The nanobody in this design run covers a mixed surface on a polymerase nucleotidyl transferase domain-containing protein from Planctomycetota. At one side is the target's N-terminal helix, which offers both hydrophobic side chains and arginines. Nearby lie an acidic turn ending in a phenylalanine and a stretch carrying a tyrosine and a proline. All structures and binding effects described here are computed, so however plausible they seem, none has been measured.

The target sequence: MALVCRDAIRAKYPTARIVLYGSYARGQAGPESDLDLLVLLDEDVTPEKKRIIRDMLYDIGLAEDFVISVIIRSVEKWNSPISQAMLLYRIIQQEGIQVA

The starting nanobody: QVQLQESGGGLVQAGGSLRLSCAVSGSISDKYVMDWYRQAPGKQRELVASLASSRFTAYADSVKGRFTITRDNAKNTVYLQMNSLKPEDTAVYYCHALESRGIPNRPRDQYWGQGTQVTVSS

This is the structural model for those sequences.
Amino acid sequence: MALVCRDAIRAKYPTARIVLYGSYARGQAGPESDLDLLVLLDEDVTPEKKRIIRDMLYDIGLAEDFVISVIIRSVEKWNSPISQAMLLYRIIQQEGIQVA
Amino acid sequence: QVQLQESGGGLVQAGGSLRLSCAVSGSISDKYVMDWYRQAPGKQRELVASLASSRFTAYADSVKGRFTITRDNAKNTVYLQMNSLKPEDTAVYYCHALESRGIPNRPRDQYWGQGTQVTVSS
Repeated sequence: MALVCRDAIRAKYPTARIVLYGSYARGQAGPESDLDLLVLLDEDVTPEKKRIIRDMLYDIGLAEDFVISVIIRSVEKWNSPISQAMLLYRIIQQEGIQVA
Repeated sequence: QVQLQESGGGLVQAGGSLRLSCAVSGSISDKYVMDWYRQAPGKQRELVASLASSRFTAYADSVKGRFTITRDNAKNTVYLQMNSLKPEDTAVYYCHALESRGIPNRPRDQYWGQGTQVTVSS
């Protein structure tokens, strides 16, 4: 599923990096319903780019009967000291699966 | 009530081929997303191939063009055909099933196989 989402995003943003996290990344038997994705762009993240990506993932979620939760960041901001201090960054470092 | 059992792993020389099988018990036809993951010693687990419930396929860049995921509904089995194997493909391979039908705030059924070792010698 995450690979399908990656292919759709990369059709418009060819250098996009996608990270799977949360219950799907942990391989946990617990009942999680959302597919949690972090999308990193090599360019500035504008409201329009967020909308484009969210619409793509919403359409995939409808077709596959999934709820997809996405966080969209630029690589530059994601690698900043401020981002590295955040809890989400630590979660991604501990359990994130690169969807390469 | 779904159970996944992988088979078909083993030792193979570089350039060789293997076909992994994931036998599925129960009625897990096309309503589940079927994935293959792998994990090498000392490395994080990675997603290798995905077969969406709508039958679209996707692959990690490292295996694209060499690996193929398919489904045989008559045998209730998912396959990973691995061609042109390289030493870096050495890992434990896991079959994973995720219920594609879901509503927010409802649990989705998620199942893992026990894994099968693939070792590619140079």

Residues are numbered sequentially along each chain, without an antibody numbering scheme, and every mutation is in the binder. In the starting model, binder CDR2 touches target Leu3, Val4 and Glu64, CDR3 gathers around target Phe66, and framework Asp61 forms salt bridges with target Arg6 and Arg10. Each trial is built on the running best and compared with it, beginning with this design.

What does A58G/E99V/R108Y do across CDR2 and CDR3?

Prediction: The combination is deleterious, and the variant has no reliable docked model. Binder Ala58 had rested on target Leu3 and Val4, Glu99 had grazed target Phe66, and Arg108 had packed on Phe66 while hydrogen bonding to the target's Asp65 backbone. Glycine removes a packing methyl group and tyrosine replaces a flexible chain with a rigid ring, but their effects cannot be separated here.

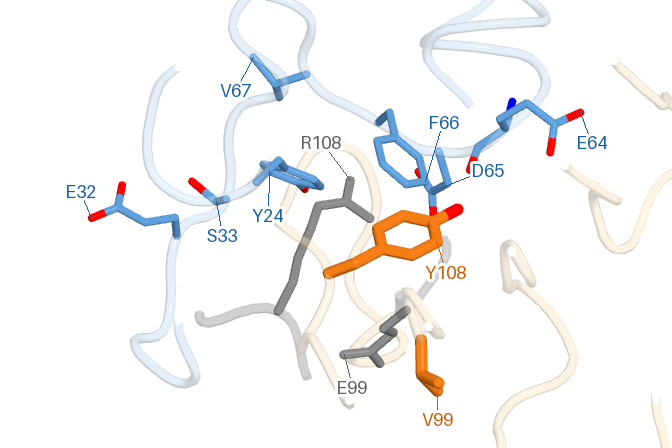
R108Y and E99V, laid onto the earlier pose near target Glu64, Asp65 and Phe66, with old side chains in gray, new ones in orange and target residues in blue. Throughout, dashed lines are the polar contacts of just the one model drawn; some don't hold up in repeat predictions, and the text doesn't count them.

How does the binder respond to S50P/A58R/L98Y?

Prediction: These mutations are deleterious together, leaving the binding mode uncertain. Binder Ser50 had hydrogen bonded to the backbone of target Met1 and packed on Leu3, and proline has no hydroxyl to offer. Arginine at 58 brings bulk and charge to a hydrophobic contact, while tyrosine enlarges a residue already touching target Tyr24 and Phe66. Any of the three could be responsible.

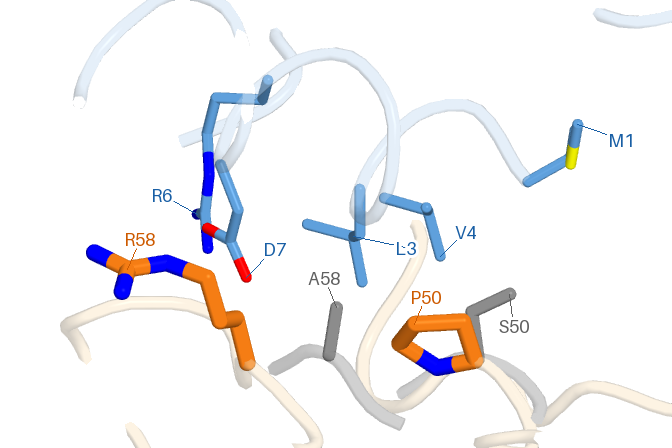
A58R and S50P, laid onto the earlier pose beside target Met1, Leu3, Val4 and Arg6.

What about S100I alone, in CDR3?

Prediction: This single mutation is deleterious, and no convincing complex emerges. Binder Ser100 had packed on target Phe66. Isoleucine might seem a natural partner for that ring, but acidic Glu64 and Asp65 adjoin it on the target, and a small polar side chain may suit that boundary better.

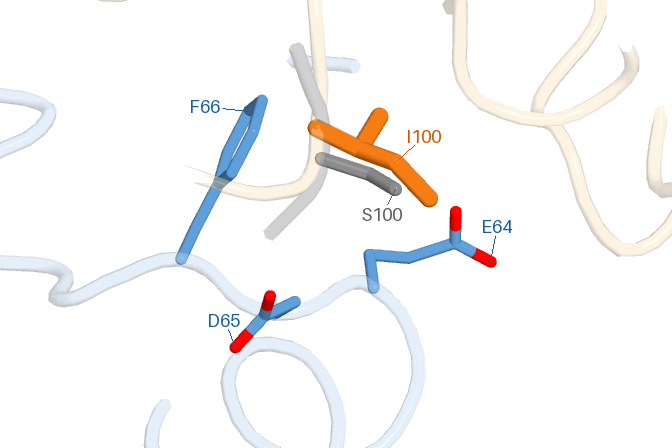
S100I beside target Glu64, Asp65 and Phe66.

What happens with F56I/P104G, one mutation in CDR2 and one in CDR3?

Prediction: The pair is strongly beneficial and becomes the running best. Binder Phe56 had no stable contact, whereas Ile56 packs on target Val4, extending the hydrophobic cover of the helix. Position 104 makes no lasting contact before or after, though glycine may let CDR3 settle differently, and binder Arg108 gains a hydrogen bond to the target's Glu64 backbone. Either mutation, or both, could supply the benefit.

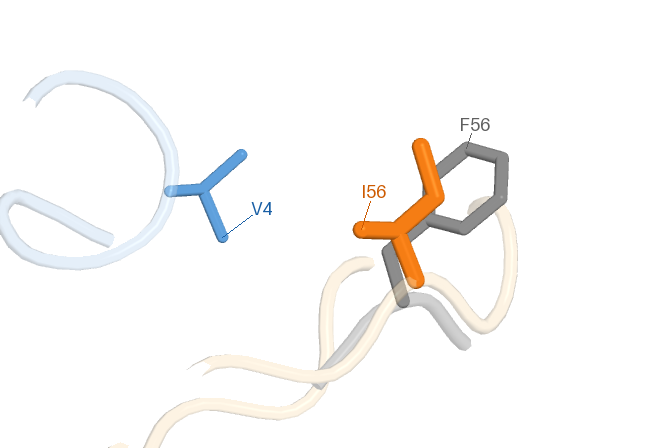
F56I next to target Val4.

How do the neighbouring CDR2 mutations A58L/Y59F fare?

Prediction: They are strongly deleterious, with no dependable placement on the target. Binder Tyr59 had bonded to target Arg6 through its backbone, which phenylalanine could also do. That makes crowding by Leu58, where alanine fitted against target Leu3 and Val4, the likelier explanation, although this trial cannot establish it.

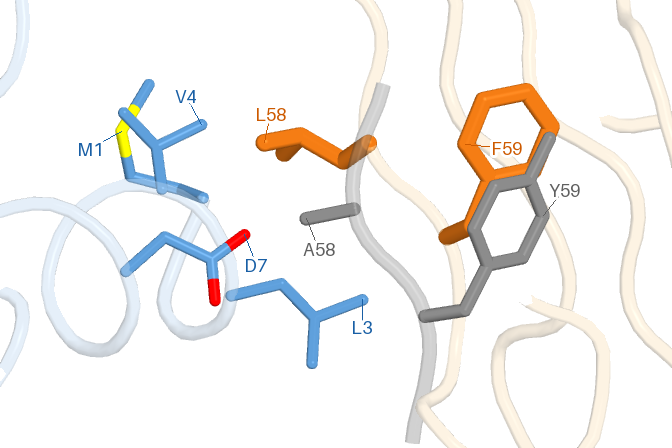
A58L and Y59F near target Met1, Leu3, Val4 and Asp7.

What is the effect of S53H/A58N, also in CDR2?

Prediction: The effect is strongly deleterious, and the docking becomes unreliable. Binder Ser53 had held target Glu64 with both backbone and side-chain hydrogen bonds, a geometry that a histidine ring may not reproduce. Asparagine at 58 meanwhile presents a polar amide to target Leu3 and Val4. Both are plausible liabilities.

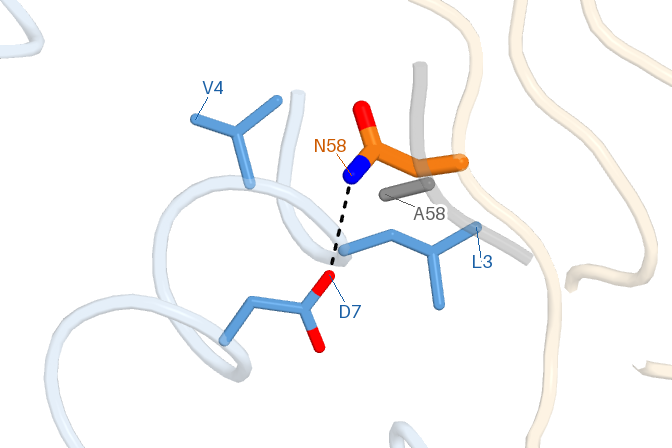
A58N beside target Leu3, Val4 and Asp7.

What comes of shortening a CDR3 side chain with L98V?

Prediction: L98V is strongly beneficial and is carried forward. Binder Val98 packs on target Phe66, as leucine did, and binder Ser100 now packs on target Asp65. The shorter side chain may keep the hydrophobic contact while letting the loop sit more snugly against the acidic turn.

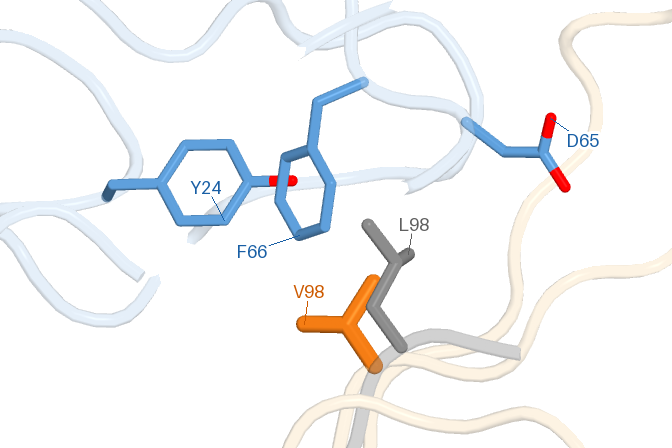
L98V with target Tyr24, Asp65 and Phe66.

How does adding a methyl group through S53T play out?

Prediction: Small as it is, the mutation is strongly deleterious. Binder Thr53 keeps both hydrogen bonds to target Glu64, so the local contacts do not explain the result. Elsewhere, binder Ser100 trades its hydrogen bond with target Asp65 for one to the Glu64 backbone, binder Gln44 loses its bond to the target's Gly96 backbone, and binder His96 leaves target Tyr24. The branched side chain may shift how the whole nanobody sits.

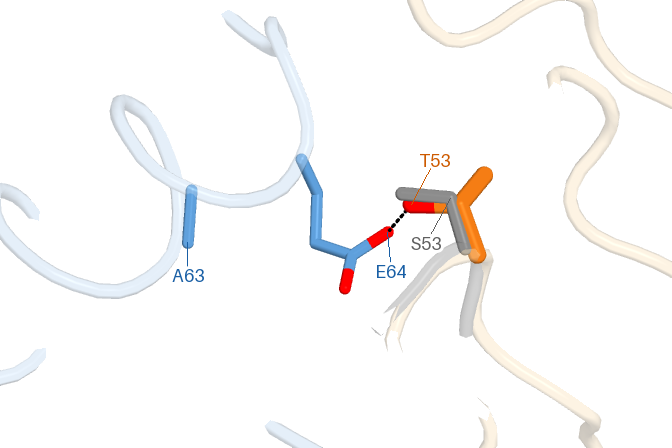
S53T beside target Ala63 and Glu64.

Where does S53Q/S54G/R106L take the design?

Prediction: This set is strongly deleterious and yields no trustworthy pose. Binder Ser53 and Ser54 had each hydrogen bonded to target Glu64 through backbone and side chain. Glutamine lengthens one donor and glycine deletes the other's hydroxyl. Leucine also removes the polar tip of binder Arg106, which had bonded to the target's Asp65 backbone and packed on Phe66. The loss cannot be assigned to one site.

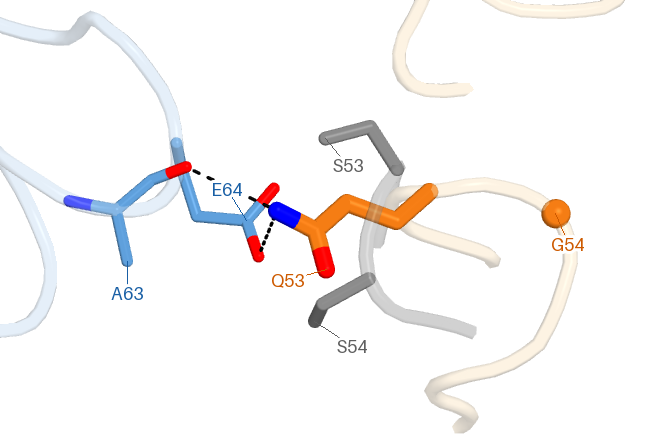
S53Q and S54G at target Ala63 and Glu64.

What does removing a CDR3 charge with R108L do?

Prediction: The mutation is neutral, so the running best is unchanged. Binder Arg108 had hydrogen bonded to the backbones of target Glu64 and Asp65. Leu108 gives up those bonds, keeps the packing on Asp65 and Phe66, and forms a backbone-to-backbone hydrogen bond with target Pro31. The exchange appears roughly even, suggesting that the charge is dispensable.

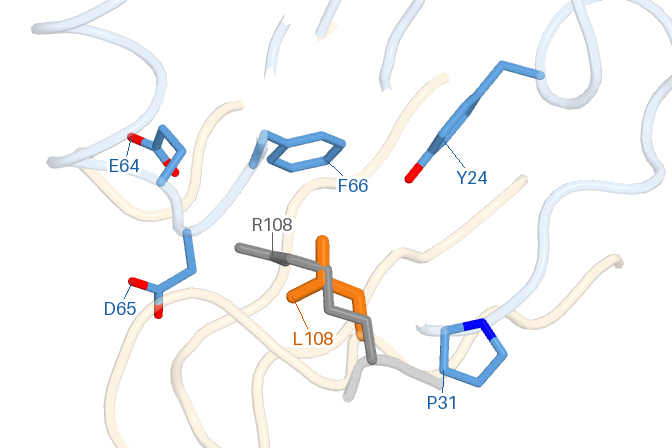
R108L among target Pro31, Glu64, Asp65 and Phe66.

And what does Y59F do by itself?

Prediction: It makes no appreciable difference and is not adopted. Binder Phe59 retains the backbone hydrogen bond to target Arg6, which needs no ring hydroxyl, and binder Lys31 picks up a bond to the target's Ala63 backbone. This points further toward A58L as the problem in A58L/Y59F, though that pair was tried on an earlier design.

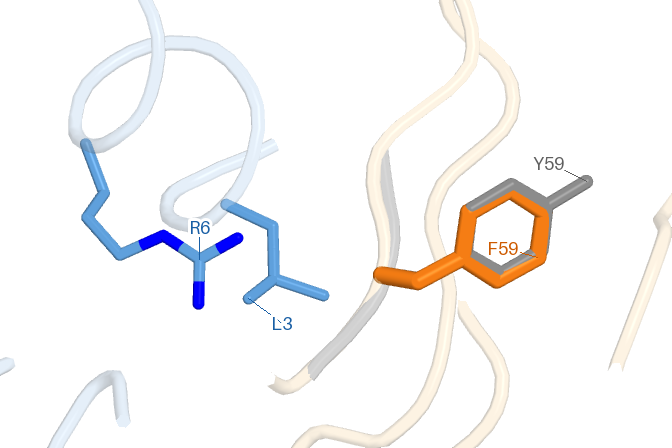
Y59F near target Leu3 and Arg6.

What happens when Y59F/E99V/R108L are made together?

Prediction: The trio is beneficial and becomes the running best. Binder Phe59 and Leu108 make the same contacts as they did singly, and neither Glu99 nor Val99 holds a steady contact with the target. Binder Lys31 bonds to the target's Ala63 backbone and now also packs on Glu64 and Asp65. Removing a negative charge near this acidic patch may help, but E99V is not tested alone, so the benefit belongs to the combination.

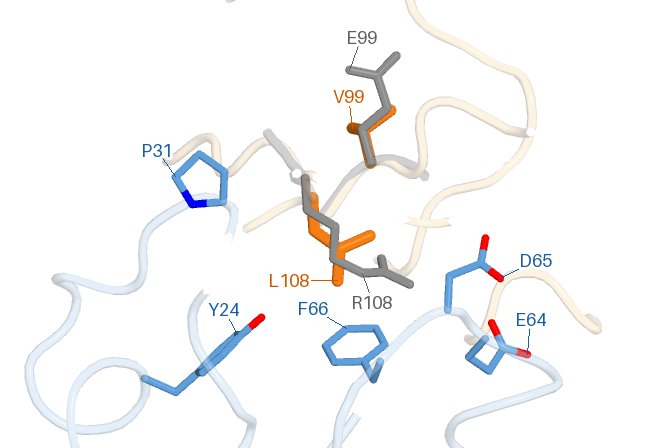
R108L and E99V near target Tyr24, Pro31, Asp65 and Phe66.

How does D35G/F59M/L108I, spanning all three CDRs, turn out?

Prediction: It is strongly deleterious, and the model no longer settles on a clear complex. Glycine removes the side chain of binder Asp35, which had hydrogen bonded to the backbone of target Met1. Methionine replaces the ring at 59, and isoleucine moves the branch point of a side chain that had packed on target Asp65 and Phe66. The lost hydrogen bond is one suspect among three.

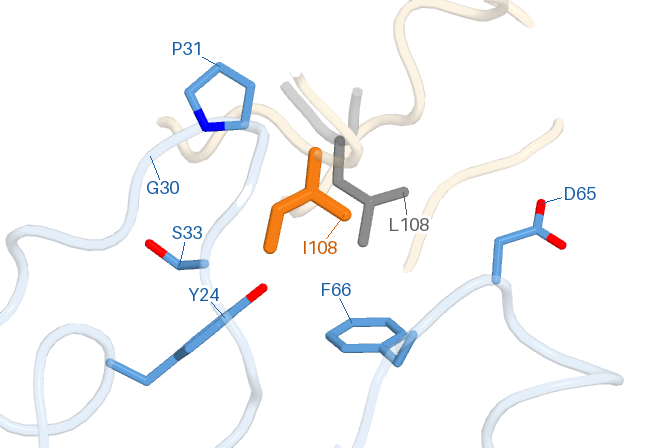
L108I, laid onto the earlier pose near target Pro31, Asp65 and Phe66.

What follows from V33E/F59Y, which changes CDR1 and restores a CDR2 tyrosine?

Prediction: A strongly deleterious effect follows. Binder Glu33 packs on target Met1 and Phe66, as valine did, and even adds a bond to the Met1 backbone, while Tyr59 keeps its bond to target Arg6. However, binder Lys31 loses its contacts with target Ala63 and Glu64, and binder Gln44 leaves target Ile97. Since the ring swap at 59 was neutral earlier, a carboxylate between hydrophobic residues and close to an acidic patch is the likelier cause.

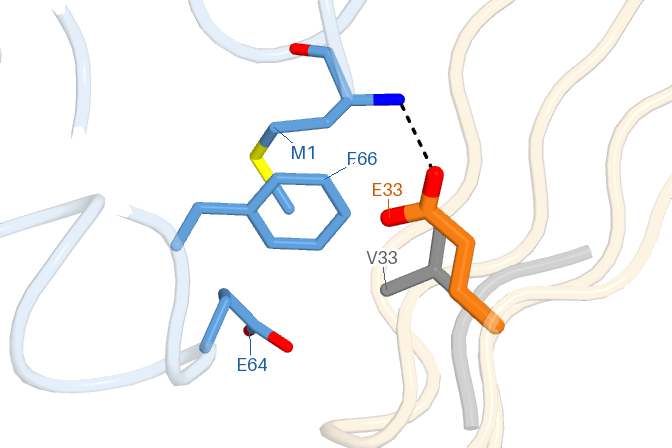
V33E with target Met1, Glu64 and Phe66.

What do the bulkier side chains of K31H/A52M/Q110Y bring?

Prediction: They are strongly deleterious as a group, with no credible binding pose. Binder Lys31 had formed a salt bridge with target Asp65, which a mostly uncharged histidine is unlikely to keep. Binder Ala52 had only brushed target Val4 and Glu64, while Gln110 had hydrogen bonded to target Tyr24 and packed on it, Ala29 and Gly30. Lost charge pairing and crowding could both contribute.

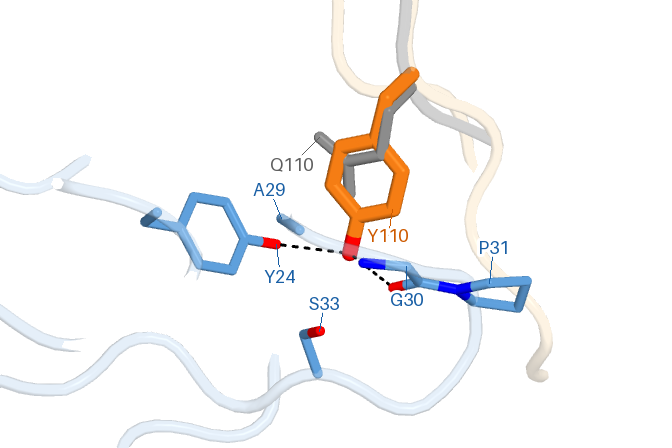
Q110Y near target Tyr24, Ala29, Gly30 and Pro31.

How does the more polar set A52Q/I56N/L108H fare?

Prediction: It is strongly deleterious. Binder Gln52 packs on target Val4 and Glu64, and binder Val33 also reaches Glu64, but Asn56 loses isoleucine's contact with Val4. Binder His108 gives up the Pro31 hydrogen bond and the packing on Asp65 and Phe66, only skimming target Tyr24, Gly30 and Pro31. Binder Gln110 also leaves target Gly30. The new contacts apparently cannot repay these losses.

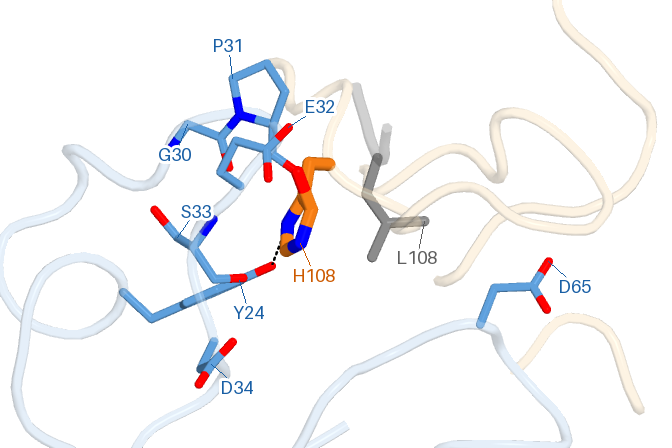
L108H near target Tyr24, Gly30, Pro31 and Asp65.

What does D35Q do on its own, in CDR1?

Prediction: The mutation is strongly deleterious, leaving the complex poorly defined. Binder Asp35 had hydrogen bonded to the backbone of target Met1. Glutamine can also accept hydrogen bonds, but it is longer and uncharged, so aspartate's reach or charge probably matters. That reading also fits the earlier variant containing D35G.

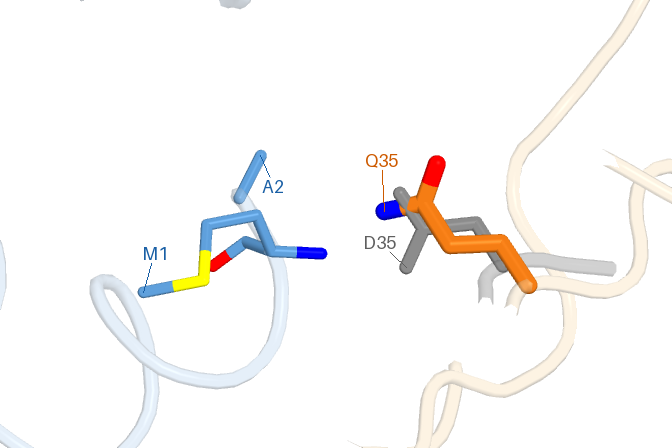
D35Q, laid onto the earlier pose beside target Met1 and Ala2.

The best design overall carries F56I/Y59F/L98V/E99V/P104G/R108L. Its interface is modelled with confidence, and it is predicted to bind far better than the starting nanobody.

Its sequence: QVQLQESGGGLVQAGGSLRLSCAVSGSISDKYVMDWYRQAPGKQRELVASLASSRITAFADSVKGRFTITRDNAKNTVYLQMNSLKPEDTAVYYCHAVVSRGIGNRPLDQYWGQGTQVTVSS

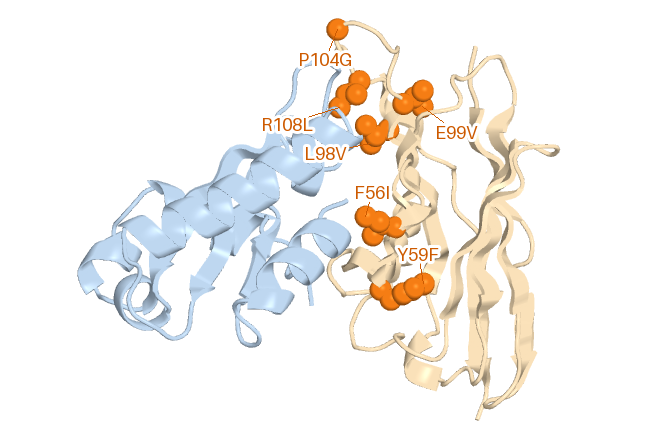
The final complex, with the target in pale blue, the binder in pale orange and side chains that differ from the start as orange spheres.

Against this target, the predictions favor compact hydrophobic side chains on the exposed nonpolar spots: binder Ile56 and Ala58 over target Val4 and Leu3, and binder Val33, Val98 and Leu108 around target Phe66. Arginine serves about as well at 108 in a direct swap, and position 59 accepts tyrosine or phenylalanine.

On the polar spots, they favor binder Ser53 and Ser54 at target Glu64, Ser100 and Lys31 at target Asp65, Asp35 and Ser50 at the target's Met1 backbone, and Gln110 at target Tyr24. Salt bridges from binder Asp61 to target Arg6 and Arg10, and from binder Arg106 to target Glu32 and Asp34, complete the modelled interface, though neither is tested in isolation.

The clearest things to avoid are branching at binder position 53, a bulky hydrophobic residue at 100 and glutamine at 35. Combined mutations also argue, less directly, against replacing Ala58, putting an acid at 33, or pairing asparagine at 56 with histidine at 108. Throughout, the predictions favor a close fit over extra bulk.